# Side-chain swaps in a minibinder against a polymerase beta nucleotidyltransferase domain

A phenylalanine on a target loop sits between the two contacting helices of this 67-residue minibinder. The target is a polymerase beta nucleotidyltransferase domain-containing protein from Roseobacteraceae. Every structure and outcome here comes from structure prediction, and no binding has been measured.

Target sequence: MTRFEVLLEQRRQLHLKAAMAAWQTIHAQLASKGIEHELFGSLAKGDFREHSDIDLMILGKLTWEERAMVRRIAEDTASNAQVALDLFFAEDFNEKKILALLEH

Starting binder: HRERRIARIRRFIEKMERIIEFLREKIPRMERSGDGENPGRAAYLKRVLRNAKRILRRLREILAALQ

Modelled complex:
Amino acid sequence: MTRFEVLLEQRRQLHLKAAMAAWQTIHAQLASKGIEHELFGSLAKGDFREHSDIDLMILGKLTWEERAMVRRIAEDTASNAQVALDLFFAEDFNEKKILALLEH
Amino acid sequence: HRERRIARIRRFIEKMERIIEFLREKIPRMERSGDGENPGRAAYLKRVLRNAKRILRRLREILAALQ
């Protein structure tokens, strides 16, 4: 393995480590507040790449305050780790929201 | 305008594909281990999956019309 290939692999491993640490922080905080959630995508499957996002699904129905808290926890943690985050709320996948989406 | 809209729709399609893949894998596993899981949660996620597929179909139609 060339020196260049070693440096690239080291950078990938640092990014993976940062993403895993960010996920573990988010998981602990959401779990402590009783917020149902699941990690998915490349980080969950083990094929995380340099430009991959943390994919996070929030499974429960949430108050406005809980949604704001979830966004703050997940987005601040990912931002501090310099890892991209895709945050999804399962409750947004309903007929009312779909009808609004389809109109635009 | 149009180019930004196309790019945004493509990114959302990619996200929807990942969500659908996740739900398609998660729901059967949840049903197989249902003795320890909430059965209403599986039914709820099935509705989420159905709606996600409808959104993806519409996004693909919109993208095709813009190209």

The binder's first helix crosses a hydrophobic patch of target Phe40, Met57 and Phe88, bordered by charged residues. Its second helix runs past the loop phenylalanine, Phe93, toward target Ile98 and Leu102.

## Lysine 15 to isoleucine and isoleucine 55 to methionine

Binder Lys15 forms a salt bridge with target Asp86 and leans on Phe88, while binder Ile55 touches target Phe93 and Ile98. Together, the swaps are a predicted regression from the starting design.

Ile15 keeps only Phe88, and Met55 trades Phe93 for Leu101. Losing the lysine's charge may matter, even though binder Arg11 now reaches target Asp53 and Asp86, but the swaps cannot be judged separately.

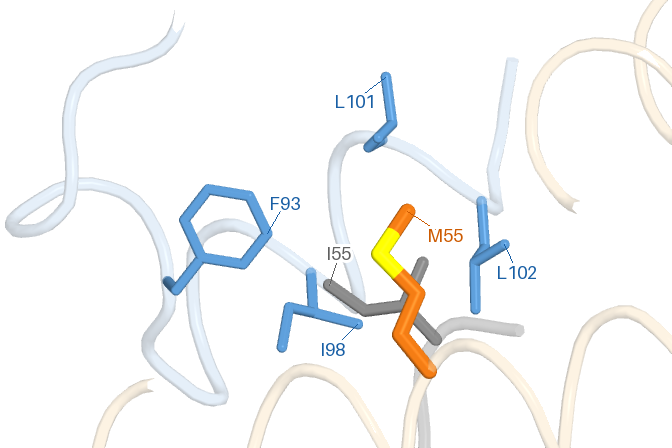
Isoleucine 55 to methionine near target Phe93, Ile98, Leu101 and Leu102, with the old side chain gray, the new one orange and target residues blue. Dashes in these pictures mark polar contacts in a single prediction; the description keeps to bonds found in a majority of the models.

## Glutamate 25 to aspartate

Binder Glu25 pairs with target Lys45. In the aspartate variant, predicted recognition of the target is about equal to that of the starting design.

The shorter acid makes no lasting contact, so this salt bridge seems to contribute little.

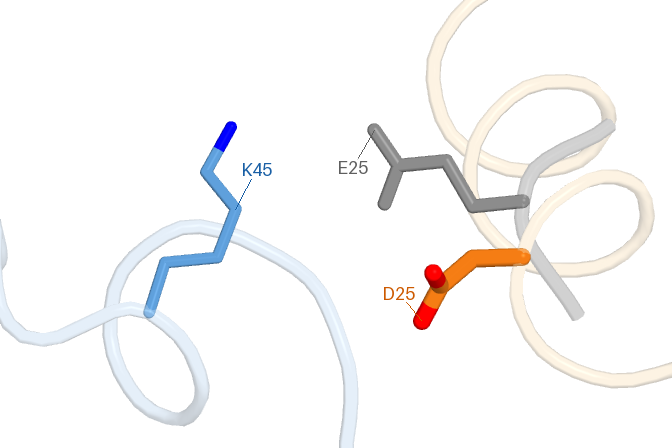
Glutamate 25 to aspartate, with target Lys45.

## Lysine 26 to glutamate

Binder Lys26 lies against target Glu38 and forms a salt bridge with it. The swap is predicted to be strongly unfavorable.

Glu26 puts a negative charge beside Glu38, and binder Glu25 loses target Lys45. Turning attraction into repulsion is the likely cause.

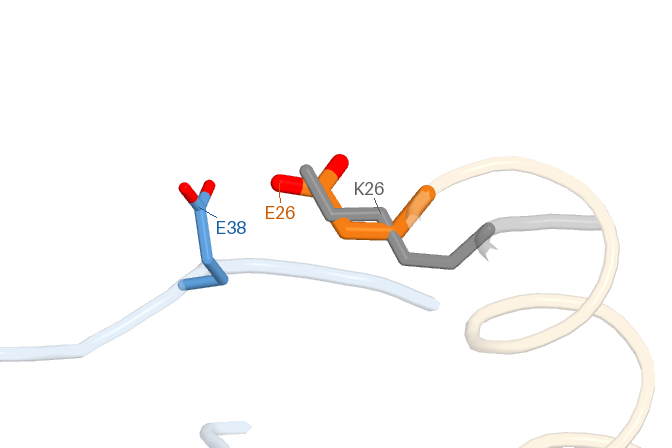
Lysine 26 to glutamate, with target Glu38.

## Isoleucine 62 to lysine

Binder Ile62, late in the second helix, has no persistent target contact. My read on the lysine is a predicted gain in affinity.

Lys62 hydrogen-bonds to the backbone of target His104. Its long, amine-tipped side chain presumably reaches a polar site that isoleucine cannot use. This candidate becomes the best design so far.

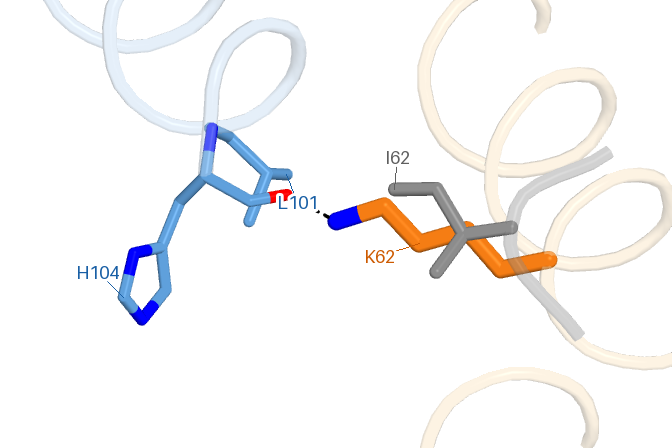
Isoleucine 62 to lysine, with target Leu101 and His104.

## Asparagine 51 to phenylalanine

Binder Asn51 hydrogen-bonds to the backbone of target Phe93 and touches Ile98. The candidate is a predicted step back from the best design so far.

Phe51 spreads over target Phe93, Asn94, Glu95 and Ile98, but cannot make the hydrogen bond. The broader contact apparently fails to compensate for it.

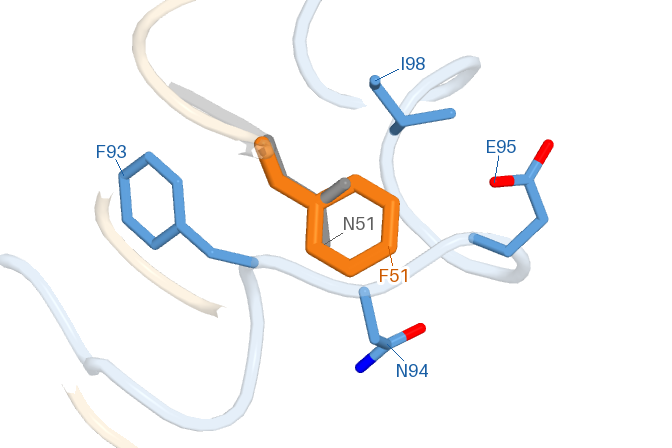
Asparagine 51 to phenylalanine, with target Phe93, Asn94, Glu95 and Ile98.

## Tyrosine 44 to tryptophan

Binder Tyr44 rests on target Ala90 and hydrogen-bonds to the backbone of Glu91. With tryptophan, modelled recognition improves over the best design so far.

Trp44 gives up that bond but covers target Leu59, Lys61, Ala90 and Glu91, and binder Arg29 gains a salt bridge to target Glu38. The larger ring probably buries more surface. Trp44 is carried forward with Lys62.

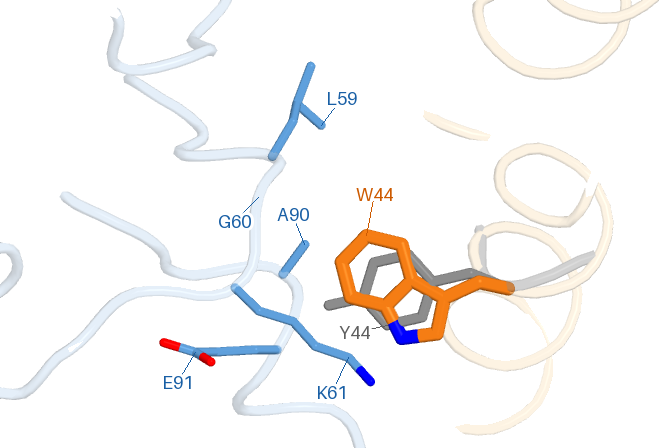
Tyrosine 44 to tryptophan, with target Leu59, Gly60, Lys61, Ala90 and Glu91.

## Lysine 62 to arginine

Binder Lys62 now hydrogen-bonds to the backbones of target Leu102 and His104. Arginine has essentially no predicted effect.

Arg62 keeps the bond to Leu102, suggesting that either long, basic donor can serve. Lysine stays.

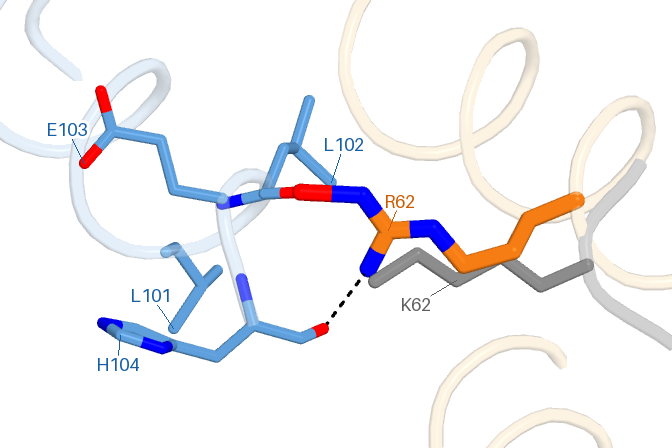
Lysine 62 to arginine, with target Leu101, Leu102, Glu103 and His104.

## Glutamate 21 to glutamine

Binder Glu21 also forms a salt bridge with target Lys45. I read the prediction for glutamine as no real difference in affinity.

Gln21 only grazes the lysine. As at position 25, an individual pairing with Lys45 looks dispensable.

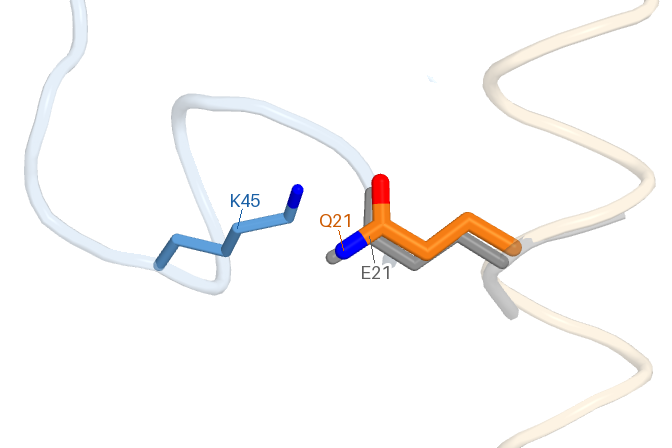
Glutamate 21 to glutamine, with target Lys45.

## Arginine 5 to lysine

Binder Arg5 holds no regular contact with the target. This candidate is computed to be about level with the best design so far.

Lys5 likewise stays off the interface and preserves the charge, which likely explains the result.

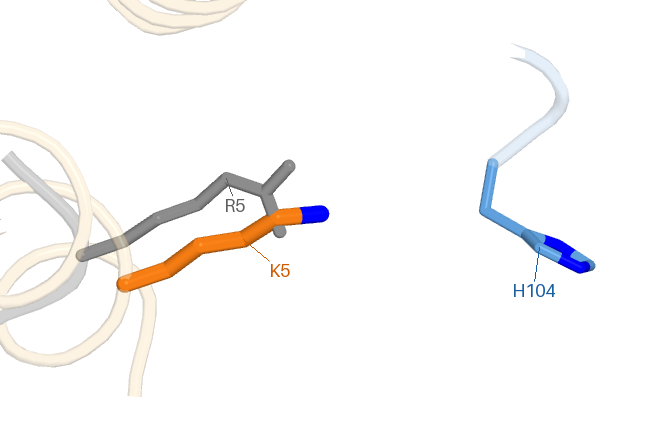
Arginine 5 to lysine, with target His104.

## Phenylalanine 22 to leucine

Binder Phe22 sits against target Glu38, Phe40, Met57 and Leu59. In the leucine variant, predicted recognition is poorer than in the best design so far.

Leu22 keeps all but Leu59. Binder Arg18 and Arg29 lose their bridges to target Asp86 and Glu38, while binder Lys15 gains bridges to target Asp53 and Asp55. A short, branched side chain may fit this patch less well, though no single lost contact explains the drop.

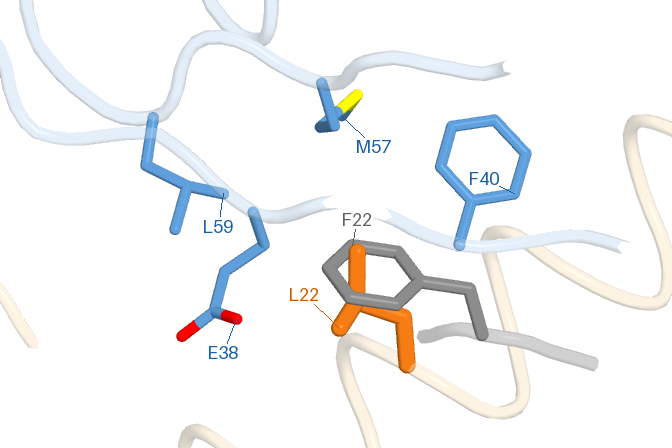
Phenylalanine 22 to leucine, with target Glu38, Phe40, Met57 and Leu59.

## Phenylalanine 22 to lysine

The same binder ring, covering target Phe40 and Met57, is replaced by a basic side chain. The prediction is strongly unfavorable.

The model cannot place this binder reliably, so new contacts are unknown. Burying a charge in the hydrophobic patch is plausibly too costly, even with target Glu38 nearby.

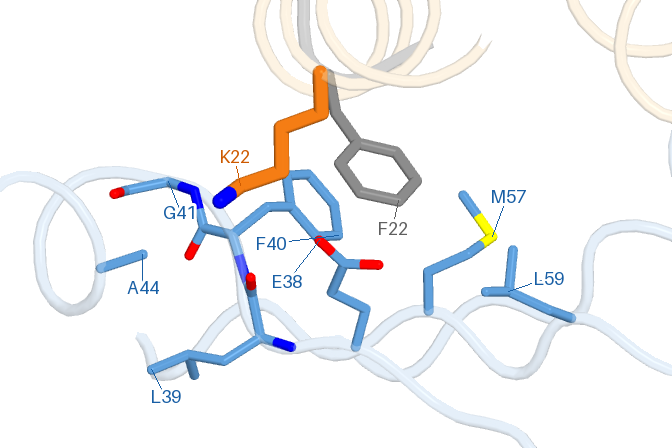
Phenylalanine 22 to lysine, laid onto the earlier design's pose, with target Glu38, Phe40, Met57 and Leu59.

## Phenylalanine 12 to isoleucine and phenylalanine 22 to methionine

Binder Phe12 has no stable target contact, whereas Phe22 occupies the hydrophobic patch. My read on the pair is little change in predicted affinity.

Ile12 stays clear of the target. Met22 touches target Glu38, Phe40 and Met57, just as leucine does. Its flexibility may allow a better fit, although the accompanying swap clouds the comparison.

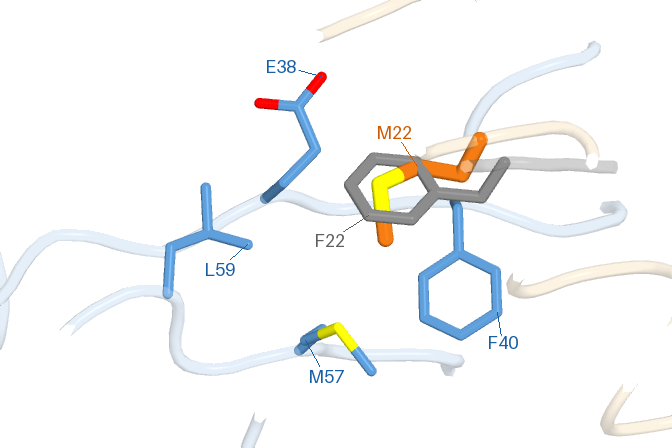
Phenylalanine 22 to methionine, with target Glu38, Phe40, Met57 and Leu59.

## Phenylalanine 22 to tryptophan

Here binder Phe22, over target Phe40 and Met57, becomes a larger aromatic. The model shows no appreciable change from the best design so far.

Trp22 still covers both and hydrogen-bonds to target Glu38, while its contact with Leu59 and binder Arg29's salt bridge disappear. The site seems to accept extra bulk without rewarding it, and Phe22 stays.

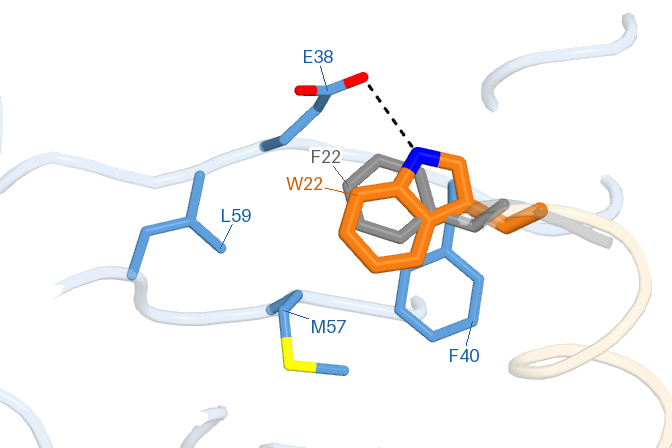
Phenylalanine 22 to tryptophan, with target Glu38, Phe40, Met57 and Leu59.

## Arginine 41 to glutamate and isoleucine 55 to methionine

Binder Arg41 pairs with target Glu36, and binder Ile55 meets target Phe93, Ile98 and Leu101. With both swaps, predicted recognition roughly matches the best design so far.

Met55 retains those partners, while Glu41 brings a like charge close to Glu36. That target residue sits on a loop and may escape repulsion more easily than Glu38 on its strand, though the swaps could also offset each other.

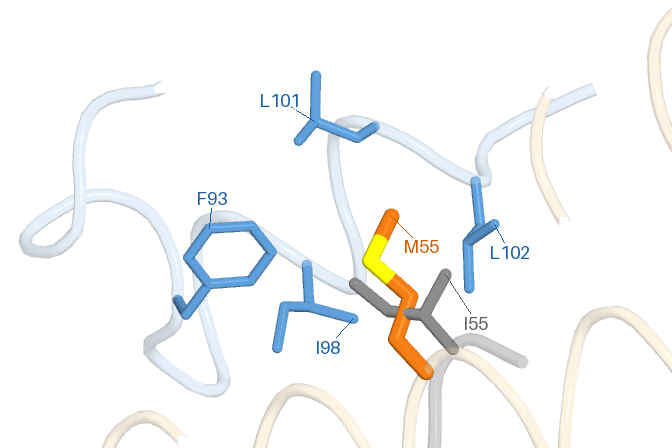
Isoleucine 55 to methionine, with target Phe93, Ile98, Leu101 and Leu102.

## Arginine 18 to proline

Binder Arg18 bridges target Asp55 and Asp86 and touches Phe40. Proline is predicted to be unfavorable.

Pro18 retains only Phe40. The lost salt bridges could be responsible, as could proline's tendency to disrupt a helix.

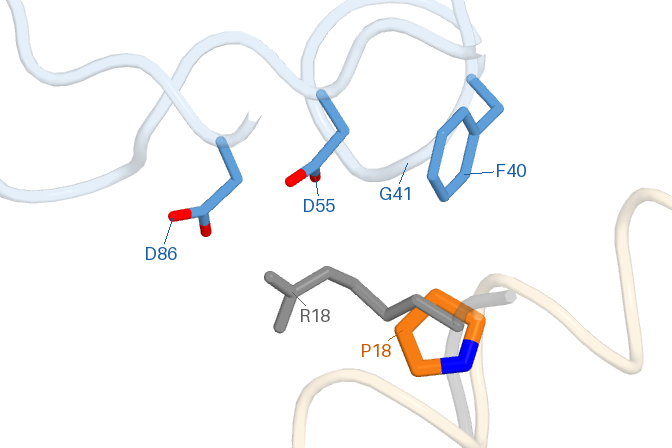
Arginine 18 to proline, with target Phe40, Gly41, Asp55 and Asp86.

## Isoleucine 19 to valine and arginine 58 to isoleucine

Binder Ile19 nestles among target Phe40, Met57, Phe88 and Phe93, and binder Arg58 lies against target Leu102. I read the pair as a predicted gain in affinity over the best design so far.

Both new residues keep their predecessors' partners. Binder Asn51, Arg54 and Lys62 gain contacts with target Asn94, Ile98 and the Leu101 backbone, respectively, while contacts with target Leu59 fall away. Valine may let the binder settle differently, and isoleucine may suit Leu102 better, but neither can take sole credit. Both are kept.

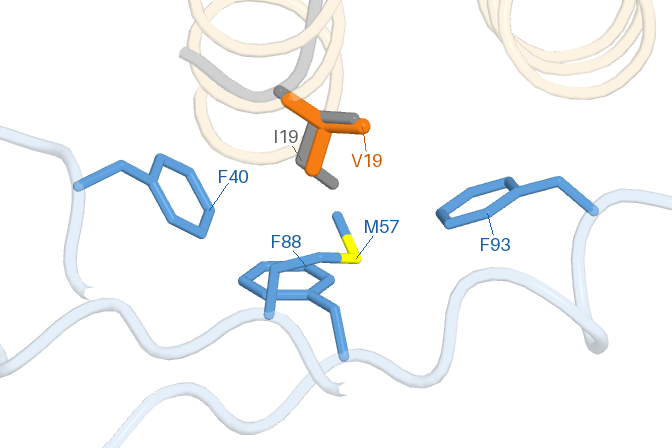
Isoleucine 19 to valine, with target Phe40, Met57, Phe88 and Phe93.

## The final design

The best design overall carries Val19, Trp44, Ile58 and Lys62. It is predicted to be far better than the start, with a confidently modelled interface.

Final binder: HRERRIARIRRFIEKMERVIEFLREKIPRMERSGDGENPGRAAWLKRVLRNAKRILRILREKLAALQ

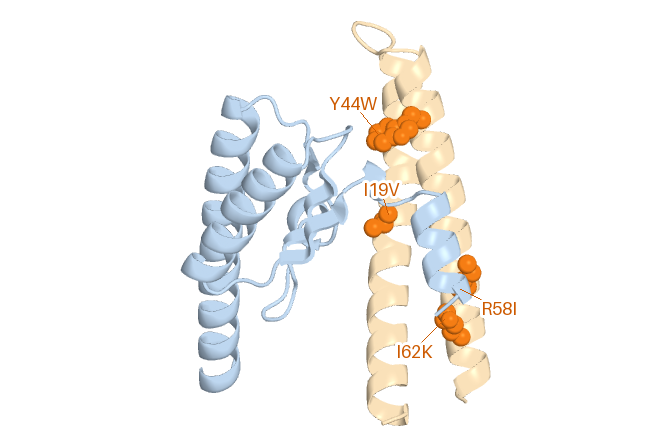
The final complex, with the target pale blue, the binder pale orange and side chains that differ from the start as orange spheres.

## What this target wants

The predictions favor a hydrophobic center: a compact aliphatic residue at binder position 19 and an aromatic, or possibly methionine, at 22, over target Phe40 and Met57. Around it they favor basic residues at binder position 26, facing target Glu38, and probably at 15 and 18, facing target Asp55 and Asp86.

On the second helix, they favor tryptophan at 44 near target Ala90, asparagine at 51 for the target's Phe93 backbone, and lysine or arginine at 62 for its C-terminal backbone. Nonpolar residues at binder positions 55 and 58 appear to suit target Ile98, Leu101 and Leu102. Binder positions 5, 21 and 25 tolerate conservative swaps.

Above all, the predictions argue against glutamate at binder position 26 and lysine at 22, and also against leucine at 22, proline at 18 and phenylalanine at 51.